Target, a bacterial DUF1330 domain-containing protein: MKVMMQVECRDWDHWKKAYDAHAPVRVGFQQDIFVGHEAENPNNVVLIVEIPSMEAMQEFMQRPDNAKAIADSGVNVESIKVTPLAD

Starting binder, an antibody Fv with its heavy-chain and light-chain variable domains: VH: EVQLVQSGAEVKKPGSSVKVSCKASGYTSNFELIHWVRQAPGQGLEWIGYIIIDFGFLKYAQKFQGRVTLTSDKSTSTAYMELSSLRSEDTAVYYCARGPWFDVGDIVWGQGTTVTVSS VL: DIQMTQSPSSLSASVGDRVTITCRASEHIDDSLSWYQQKPGKVPKLLIYNADTLQEGVPSRFSGSGSGTDFTLTISSLQPEDVATYYCQHRRNSRWTFGQGTRLEIK

This is the structural model for those sequences.
């Protein structure tokens, strides 16, 4: 299924480096369709990804090894918004 | 900040059902898991299940499969737990709880709802 | 569901004693184990998460160890305020299972 994820980060360039460095963590879970940010607000990250299910996303997001990756990326986890997409 | 406020105490007869509410506030994310846990007098903690309020995705503990129904109302940020076919051993305090992100940090607990099942 | 077995179910010790409580999981749960303290009329308070990480504000006399299936909570020097029931909990895949509890008392 496709989902859009939105999240605030402290700095886009820093987040993008961390995201790319952590690509192996996402193997088998998600495929990236779009990785970017709002045009007028670079610290508002926007992802469009293909995932197996909402269950798989919940399980992936709660993995303990993601805690360090998230802390290193500078995201505000309390800002995460997930939007399922149709067609 | 984050607060979970539950509905009031209930007294029920065997064979009936109970529905407990849990209103969540202080969240900005739409991907929050609300867990349900109960504790009978003098007994341990039992996990019942969880629901994601905004999406209704849920899981039940095997023990409660078939008797519990979790639901949510996105517009009021409220989770509900309904337990059917009540027995005296279902007498307990029922808690809603917000789990920590990435299993790091503490649980935010509701104040608890006492359910008493007596004839 | 994964079963969590605590040992002992109750224990009595003197102030200053070293106290050890164990928890065994029926399946491998890596380090996805938390320890809680619960006093009467209160909600559980987190002591340890990820098997060995001390929660902020928790006294350093509390420590956790283990991985896989066998886990231990240790109180290095028991204090009067440590009288409580202690629970282990696994959290893997956001499915929670609690141990049956260990009631700790002062002699």
């Amino acid at each position: 299924m496709k989902v859009m994820m939105q999240v605030e980060c402290r700095d886009w360039d820093h987040w993008k480096k961390a995201y790319d460095a952590h690509a192996p963590v996402r193997v088998g879970f998600q495929q990236d369709i779009f990785v970017g940010h709002e045009a007028e607000n670079p610290n508002n990250v926007v992802l469009i990804v293909e995932i197996p299910s909402m269950e798989a996303m919940q399980e992936f997001m709660q993995r303990p090894d993601n805690a360090k990756a998230i802390a290193d990326s500078g995201v505000n986890v309390e800002s995460i918004k997930v939007t399922p997409l149709a067609d | 900040e984050v607060q979970l406020v539950q509905s009031g105490a209930e007294v029920k007869k065997p064979g009936s059902s109970v529905k407990v509410s849990c209103k969540a506030s202080g969240y900005t994310s739409n991907f929050e898991l609300i867990h349900w846990v109960r504790q009978a007098p003098g007994q341990g903690l039992e996990w019942i299940g969880y629901i994601i309020i905004d999406f209704g995705f849920l899981k039940y503990a095997q023990k409660f499969q078939g008797r519990v129904t979790l639901t949510s109302d996105k517009s009021t940020s409220t989770a509900y737990m309904e337990l059917s076919s009540l027995r005296s051993e279902d007498t307990a305090v029922y808690y809603c709880a917000r789990g920590p992100w990435f299993d790091v940090g503490d649980i935010v607990w509701g104040q608890g709802t006492t359910v008493t099942v007596s004839s | 569901d994964i079963q969590m077995t605590q040992s002992p179910s109750s224990l009595s010790a003197s102030v200053g004693d070293r106290v050890t409580i164990t928890c065994r999981a029926s399946e491998h749960i890596d380090d996805s184990l938390s320890w809680y303290q619960q006093k009467p009329g209160k909600v559980p308070k987190l002591l340890i998460y990820n098997a060995d990480t001390l929660q902020e504000g928790v006294p350093s006399r509390f420590s956790g160890s283990g991985s896989g299936t066998d886990f231990t909570l240790t109180i290095s020097s028991l204090q009067p305020e440590d009288v409580a029931t202690y629970y282990c909990q696994h959290r893997r895949n956001s499915r929670w299972t609690f141990g049956q509890g260990t009631r700790l008392e002062i002699k």

Residues are numbered sequentially along each chain. Every complex here is a computer model and every outcome a prediction made from such models; nothing has been measured.

The site combines the target's helical surface, including Met54, Met57, Gln58, Met61, Gln62, Ala67, Ile70 and Val77, with a stretch running from Glu78 through Ile80 to Lys81 and Val82. It offers greasy patches, glutamines, the acidic Glu78 and exposed backbone. The heavy chain covers most of it. Heavy-chain Thr28, Ser29 and Asn30 hydrogen-bond along the target's backbone, Phe31, Phe55, Trp101 and Phe102 pack on hydrophobic residues, and Arg98 pairs with Glu78. The light chain contributes a hydrogen bond from Ser94 to Gln58.

Each round changes the template, meaning the best design so far. Only a predicted improvement replaces it.

Round 1: P100L

Heavy-chain P100L performs about the same as the template in silico, so the template stays. Pro100 only grazes the target's Gln62, whereas Leu100 packs on Glu78. Meanwhile, heavy-chain Phe31 loses its packing on Met57 and Gln58, and Trp101 loses Val77. The new contact is probably offset by those losses.

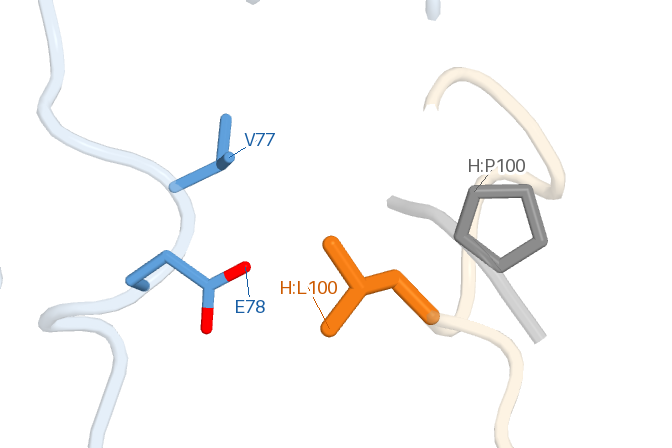
Heavy-chain P100L beside target residues Val77 and Glu78, with the old side chain in gray, the new one in orange and the target's residues in blue. These views use one predicted model apiece and draw its polar contacts as dashes; the description keeps to bonds found in a majority of the models.

Round 2: T28I/N93R

Heavy-chain T28I with light-chain N93R strongly underperforms the template in silico, and the template is kept. In the template, the Thr28 side chain hydrogen-bonds to the backbone of Glu78, while light-chain Asn93 has no lasting contact. The model does not settle where the new residues sit. Isoleucine cannot replace the threonine's hydrogen bond, which may contribute, but the part played by Arg93 is unresolved.

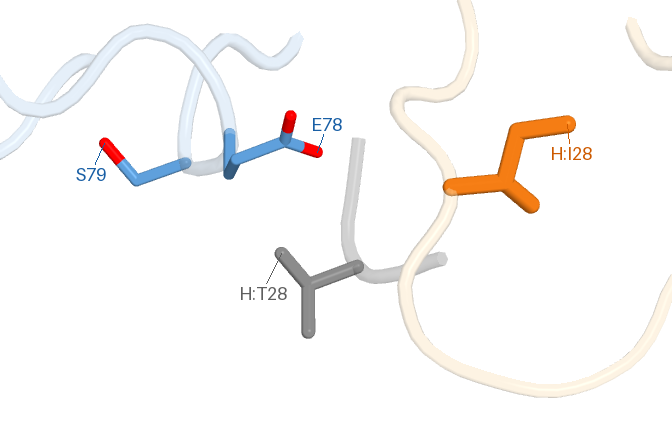
Heavy-chain T28I beside target residues Glu78 and Ser79.

Round 3: N30D/F102R

Heavy-chain N30D and F102R together are expected to reduce affinity sharply; the template is unchanged. Asn30 bonds with the backbone of Ile80 and Val82 and packs on Lys81 and Val82. Phe102 packs on Met61, Ala67, Ile70 and Val77, and its backbone bonds to Gln62. The variant's pose is uncertain, but a charged arginine is likely a poor substitute for an aromatic ring on that greasy patch. The effect of Asp30 cannot be separated.

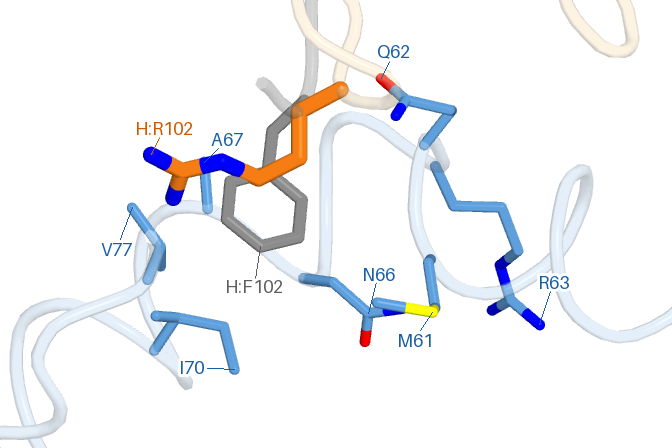
Heavy-chain F102R beside target residues Met61, Gln62, Arg63, Asn66, Ala67, Ile70 and Val77.

Round 4: F55Y/F102A

Heavy-chain F55Y with F102A falls far below the template in silico and is not carried forward. Phe55 packs on the target's Met54, Val82 and Pro84, and Phe102 covers the patch around Met61 and Ile70. Alanine removes most of the Phe102 side chain, so lost hydrophobic packing is a plausible cause. Tyr55 keeps a ring but adds a hydroxyl; with no reliable pose, its share remains unknown.

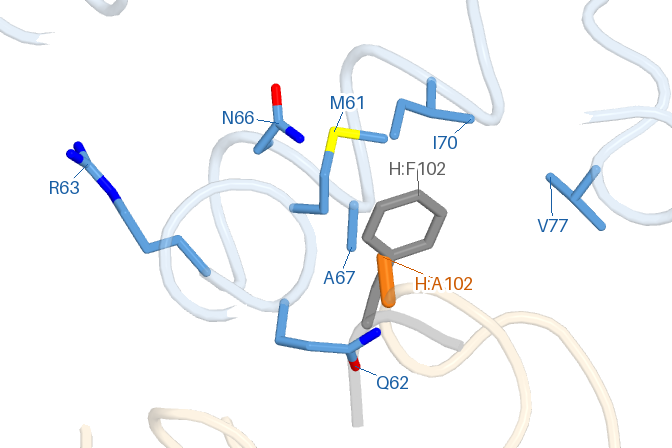
Heavy-chain F102A beside target residues Met61, Gln62, Arg63, Asn66, Ala67, Ile70 and Val77.

Round 5: F55Q/S32D

Heavy-chain F55Q plus light-chain S32D is predicted to bind much more weakly than the template, which stays in place. Phe55 is the residue with known contacts here, on Met54, Val82 and Pro84; light-chain Ser32 has no steady one. Glutamine's polar side chain probably suits this hydrophobic surface less well. The new arrangement is not modelled with confidence, so Asp32 cannot be ruled out as a contributor.

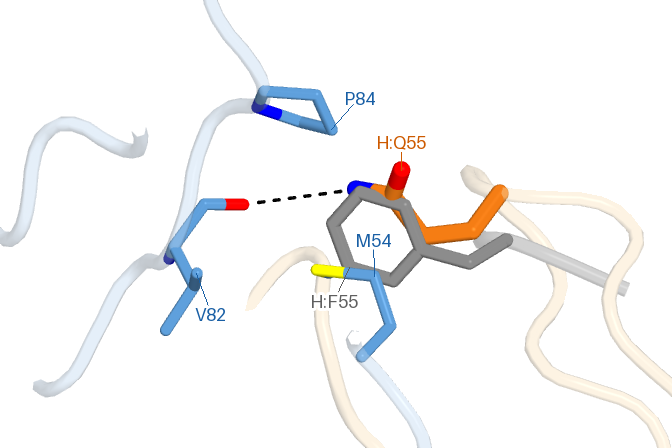
Heavy-chain F55Q beside target residues Met54, Val82 and Pro84.

Round 6: S29R/F55L

Heavy-chain S29R combined with F55L is expected to reduce affinity by a wide margin, leaving the template as it was. Ser29 pairs backbone to backbone with Glu78, and its side chain hydrogen-bonds to the backbone of Ile80. Arginine replaces that small residue with a long, charged one, which may disturb the fit. Leu55 stays hydrophobic but loses the aromatic ring. The pose is unclear, and the pair does not show which change matters more.

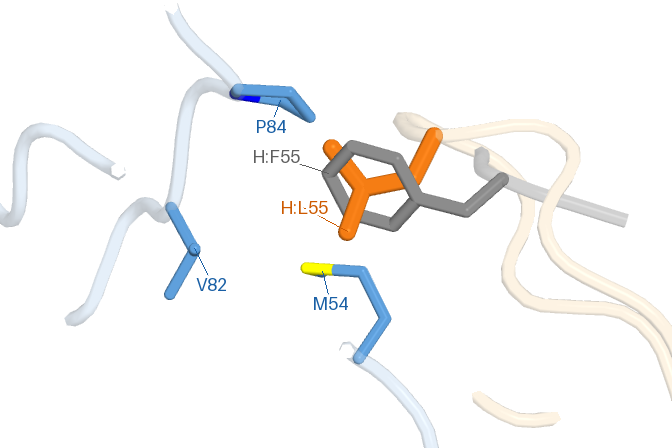
Heavy-chain F55L beside target residues Met54, Val82 and Pro84.

Round 7: N30V

Heavy-chain N30V, made alone, markedly underperforms the template in silico and is dropped. Asn30 pairs with the backbone of Ile80, packs on Lys81 and Val82, and uses its side chain to hydrogen-bond to the backbone of Val82. Valine cannot make that last bond, which likely accounts for part of the loss. The model gives no dependable position for Val30.

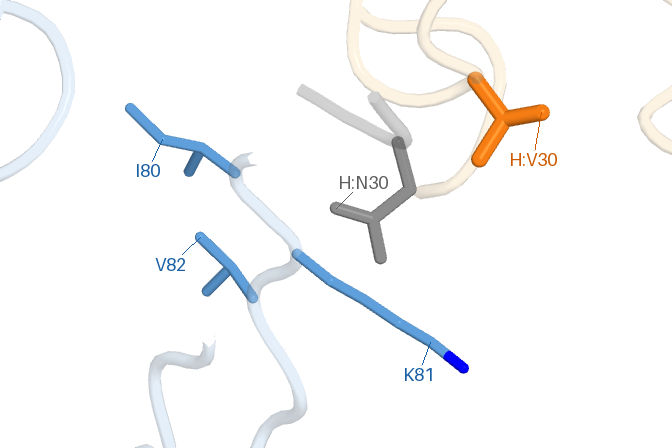
Heavy-chain N30V beside target residues Ile80, Lys81 and Val82.

Round 8: R98L/D103N

Heavy-chain R98L with D103N underperforms in silico, and the template carries on. Arg98 forms a salt bridge with the target's Glu78, while Asp103 makes no lasting contact. Leucine has no charge with which to answer Glu78, a reasonable explanation for the predicted loss. Still, the modelled placement is doubtful and the two changes are not separated.

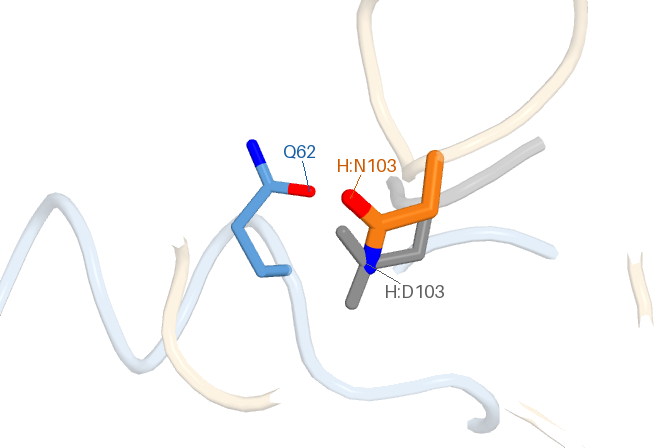
Heavy-chain D103N beside target residue Gln62.

Round 9: W101S/S94Q

Heavy-chain W101S and light-chain S94Q together are predicted to be far worse than the template, so neither is kept. Trp101 packs on Met61 and Val77; light-chain Ser94 hydrogen-bonds to Gln58. Serine is small and polar and cannot cover the hydrophobic surface as tryptophan does, which probably hurts. Without a trustworthy pose, the effect of the longer Gln94 stays open.

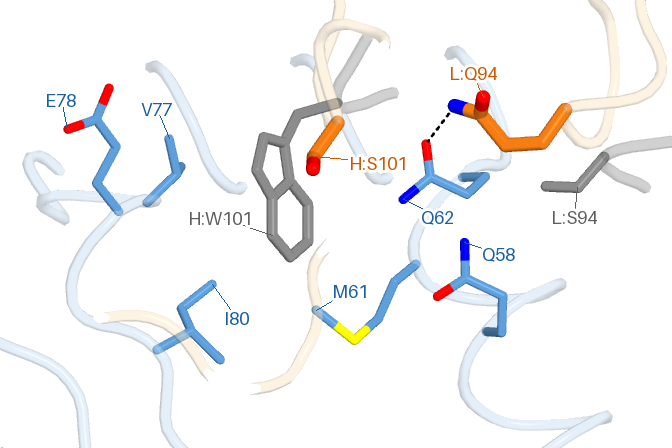
Heavy-chain W101S and light-chain S94Q beside target residues Gln58, Met61, Gln62, Val77, Glu78 and Ile80.

Round 10: F31L/P100L

Heavy-chain F31L with P100L outperforms the template in silico and becomes the new template. Phe31 packs on Met54, Met57, Gln58, Met61 and Val82; the smaller Leu31 packs on Met61, Ile80 and Val82. Trp101 gives up Val77 but gains Met57 and Gln58, while Leu100 now packs on Val77. Leucine may free space for Trp101 while staying hydrophobic. The salt bridge from heavy-chain Lys59 to Glu55 disappears. Since P100L alone makes little difference, the gain seems to need F31L, alone or in combination.

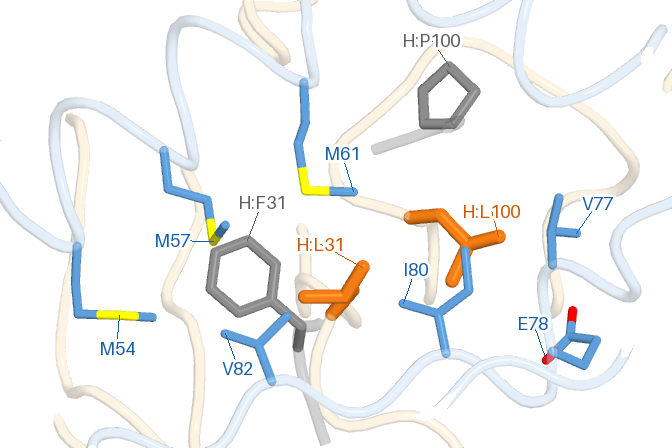
Heavy-chain F31L and P100L beside target residues Met54, Met57, Met61, Val77, Glu78, Ile80 and Val82.

Round 11: F102W

Heavy-chain F102W is expected to reduce affinity, so the template remains. Phe102 now packs on Met61, Ile70, Val77 and Ile80. Trp102 keeps all of these and adds Ala67, yet Asn30 loses its backbone pairing with Ile80. Tryptophan's extra bulk may strain the fit, though the contacts alone do not settle the matter.

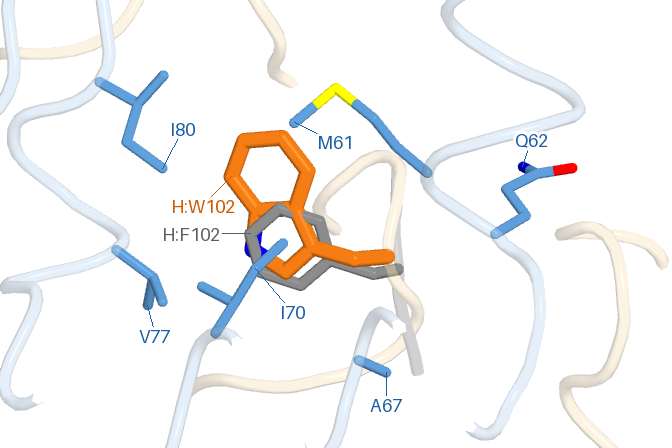
Heavy-chain F102W beside target residues Met61, Gln62, Ala67, Ile70, Val77 and Ile80.

Round 12: I52S

Heavy-chain I52S is expected to enhance affinity strongly, and it enters the template. Ile52 merely brushes the target's Gln58, and Ser52 has no steady contact at all. The backbone pairing of Asn30 with Ile80 is also lost. The contacts therefore do not explain so large a gain; one possibility is that a small polar residue is better suited than a greasy one beside a polar glutamine.

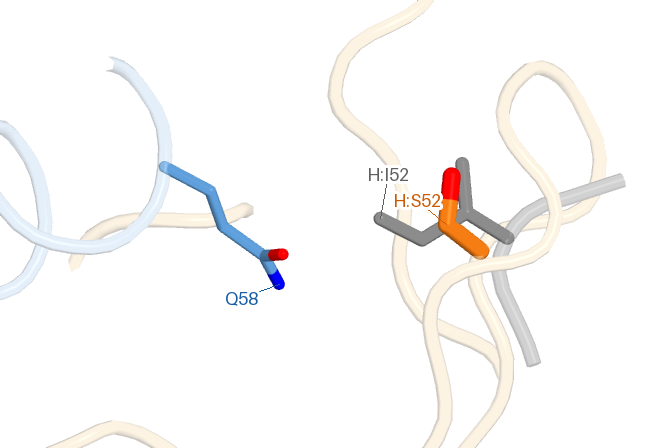
Heavy-chain I52S beside target residue Gln58.

Round 13: N30L/N93D

Heavy-chain N30L with light-chain N93D underperforms the template in silico and is set aside. Asn30 packs on Lys81 and its side chain bonds to the backbone of Val82; Leu30 packs on Pro84 instead. Hydrogen bonds from Thr28 and Ser29 to Glu78's backbone go too. Leucine's inability to hydrogen-bond through its side chain probably matters. Light-chain residue 93 touches Gln62 only lightly before and after, but its new charge is not tested separately.

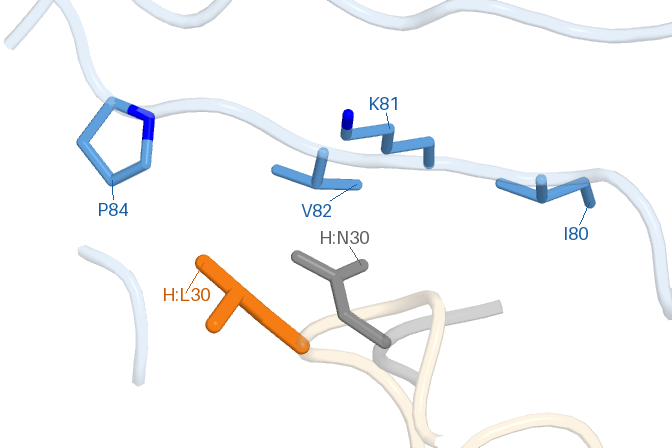
Heavy-chain N30L beside target residues Ile80, Lys81, Val82 and Pro84.

Round 14: L100F/S94G

Heavy-chain L100F and light-chain S94G together outperform the template in silico and are carried forward. Leu100 packs on Val77; Phe100 covers both Val77 and Glu78. Light-chain Ser94 has been hydrogen-bonding to Gln62, and Gly94 only skims it. Elsewhere, Asn30 regains its backbone pairing with Ile80 and Trp101 gains a hydrogen bond to Gln58. The larger aromatic surface of Phe100 may help, but the pair leaves the credit shared.

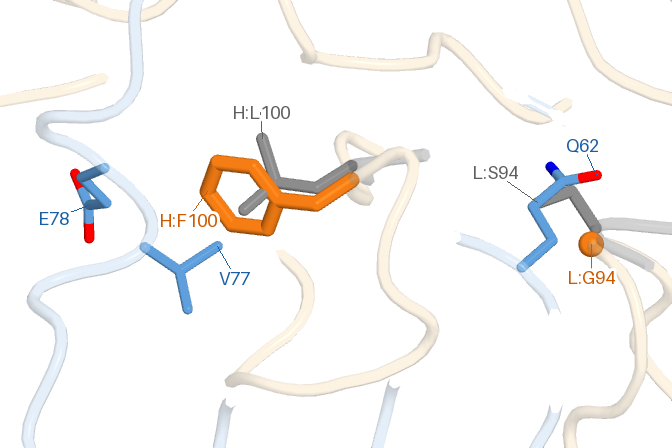
Heavy-chain L100F and light-chain S94G beside target residues Gln62, Val77 and Glu78.

Round 15: G99N/S32E

Heavy-chain G99N with light-chain S32E is predicted to be roughly level with the template, which is retained. Residue 99 has no steady contact in either form. Light-chain Ser32 has none either, whereas Glu32 packs on the target's Pro64. At the same time, Asn30 loses its backbone pairing with Ile80. A charged side chain probably gains little from resting on a proline.

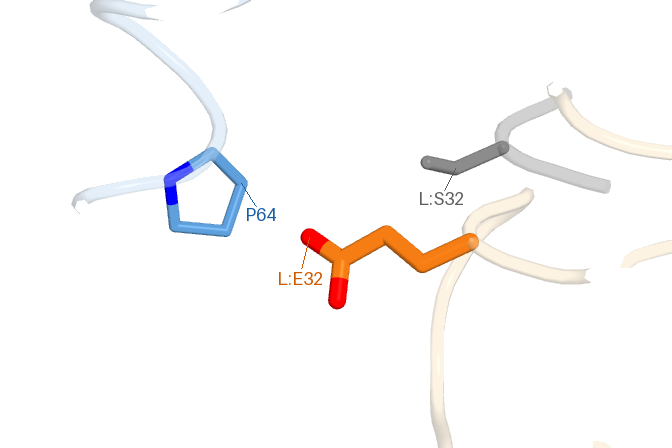
Light-chain S32E beside target residue Pro64.

Round 16: Y50G/F55L

Heavy-chain Y50G plus F55L is expected to reduce affinity greatly; the template holds. Tyr50 hydrogen-bonds to Gln58 and Gln62, and glycine has no side chain to do so, a likely part of the loss. Leu55 keeps Phe55's packing on Met54 and adds Pro84. Trp101, however, loses its hydrogen bond to Gln58 and its packing on Met61. The separate effects remain unknown.

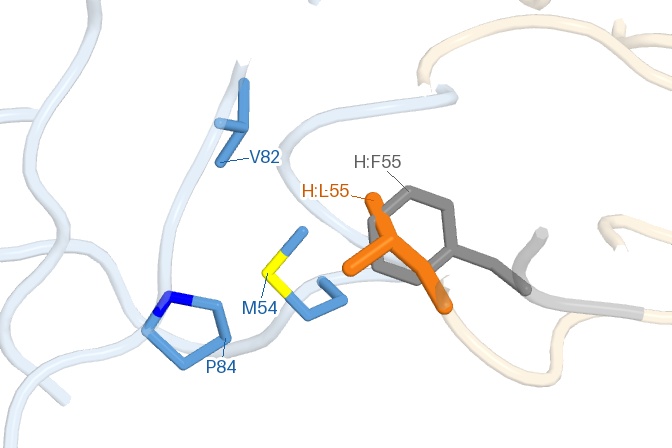
Heavy-chain F55L beside target residues Met54, Val82 and Pro84.

Round 17: L31E/Y50R

Heavy-chain L31E with Y50R falls well short of the template in silico and is rejected. Leu31 packs on Met61, Ile80 and Val82, but Glu31 retains only Ile80. Arg50 keeps the hydrogen bond to Gln62 and loses the one to Gln58. A new salt bridge between heavy-chain Lys59 and the target's Glu59 does not compensate. Placing a charge among hydrophobic residues is probably costly, though the two changes come together.

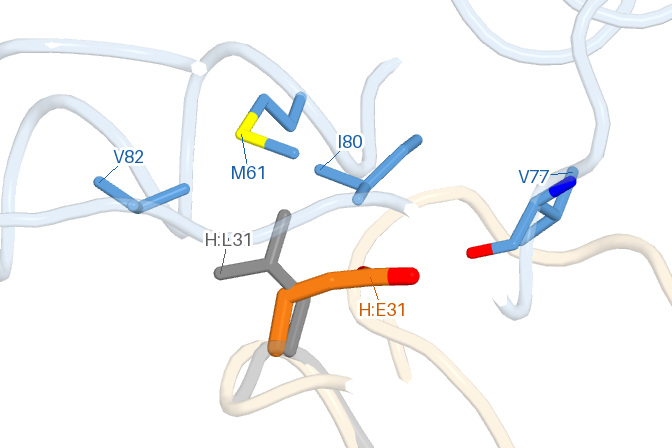
Heavy-chain L31E beside target residues Met61, Val77, Ile80 and Val82.

Round 18: L33Q/D103Y

Heavy-chain L33Q and D103Y as a pair underperform in silico, and the template stands. Leu33 only brushes Gln58 and Gln62, while Gln33 hydrogen-bonds to both. Residue 103 grazes Ala67 in either form. Phe102 exchanges Asn66 for Val77, and heavy-chain Val104 loses Ala67. The added hydrogen bonds do not bring a predicted gain, and the contacts give no clear reason.

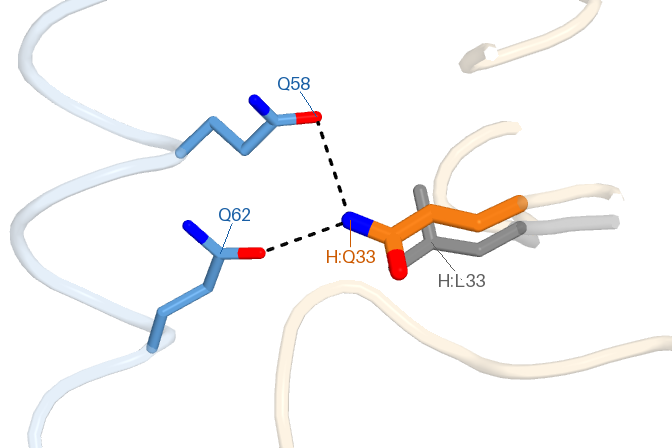
Heavy-chain L33Q beside target residues Gln58 and Gln62.

The best design overall

The template after the last round carries heavy-chain F31L, I52S and P100F and light-chain S94G, and is predicted to bind far better than the starting design: VH: EVQLVQSGAEVKKPGSSVKVSCKASGYTSNLELIHWVRQAPGQGLEWIGYISIDFGFLKYAQKFQGRVTLTSDKSTSTAYMELSSLRSEDTAVYYCARGFWFDVGDIVWGQGTTVTVSS VL: DIQMTQSPSSLSASVGDRVTITCRASEHIDDSLSWYQQKPGKVPKLLIYNADTLQEGVPSRFSGSGSGTDFTLTISSLQPEDVATYYCQHRRNGRWTFGQGTRLEIK

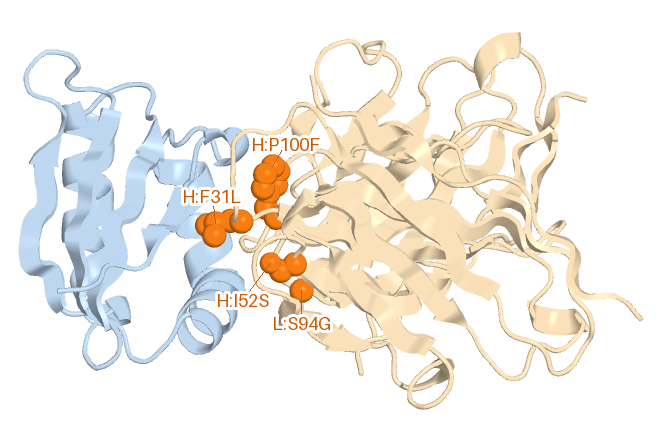
The whole complex, with the target in pale blue, the binder in pale orange and the side chains that differ from the start as orange spheres.

What this target wants from a binder

The predictions favor a heavy chain that does most of the work. At its first loop, Asn30 is the clearest requirement: valine alone is far worse, and aspartate and leucine appear only in losing pairs. The position calls for a side chain that can hydrogen-bond to the target's backbone. Thr28 and Ser29 play similar roles, though their replacements are tested only in pairs. Position 31 favors a medium-sized hydrophobic residue such as leucine, and glutamate there belongs to a losing pair.

Against the greasy helical surface, the predictions favor aromatic side chains at heavy-chain positions 101 and 102. Phe102 looks size-sensitive, since tryptophan alone is worse; alanine and arginine occur in poorly performing pairs. Phe55 is also best kept: tyrosine, glutamine and leucine all sit in losing combinations, though none is isolated. Position 100 accepts leucine with little change, and phenylalanine does well there alongside light-chain Gly94.

For polar partners, Tyr50 suits Gln58 and Gln62, and Arg98 suits Glu78, with the caution that both are tested only in pairs. Serine at position 52 is the clearest single gain, a reminder that a residue with hardly any contact can still matter. What to avoid is charge on the hydrophobic patches, loss of the hydrogen bonds along the target's backbone, and the assumption that more contacts must mean stronger predicted binding.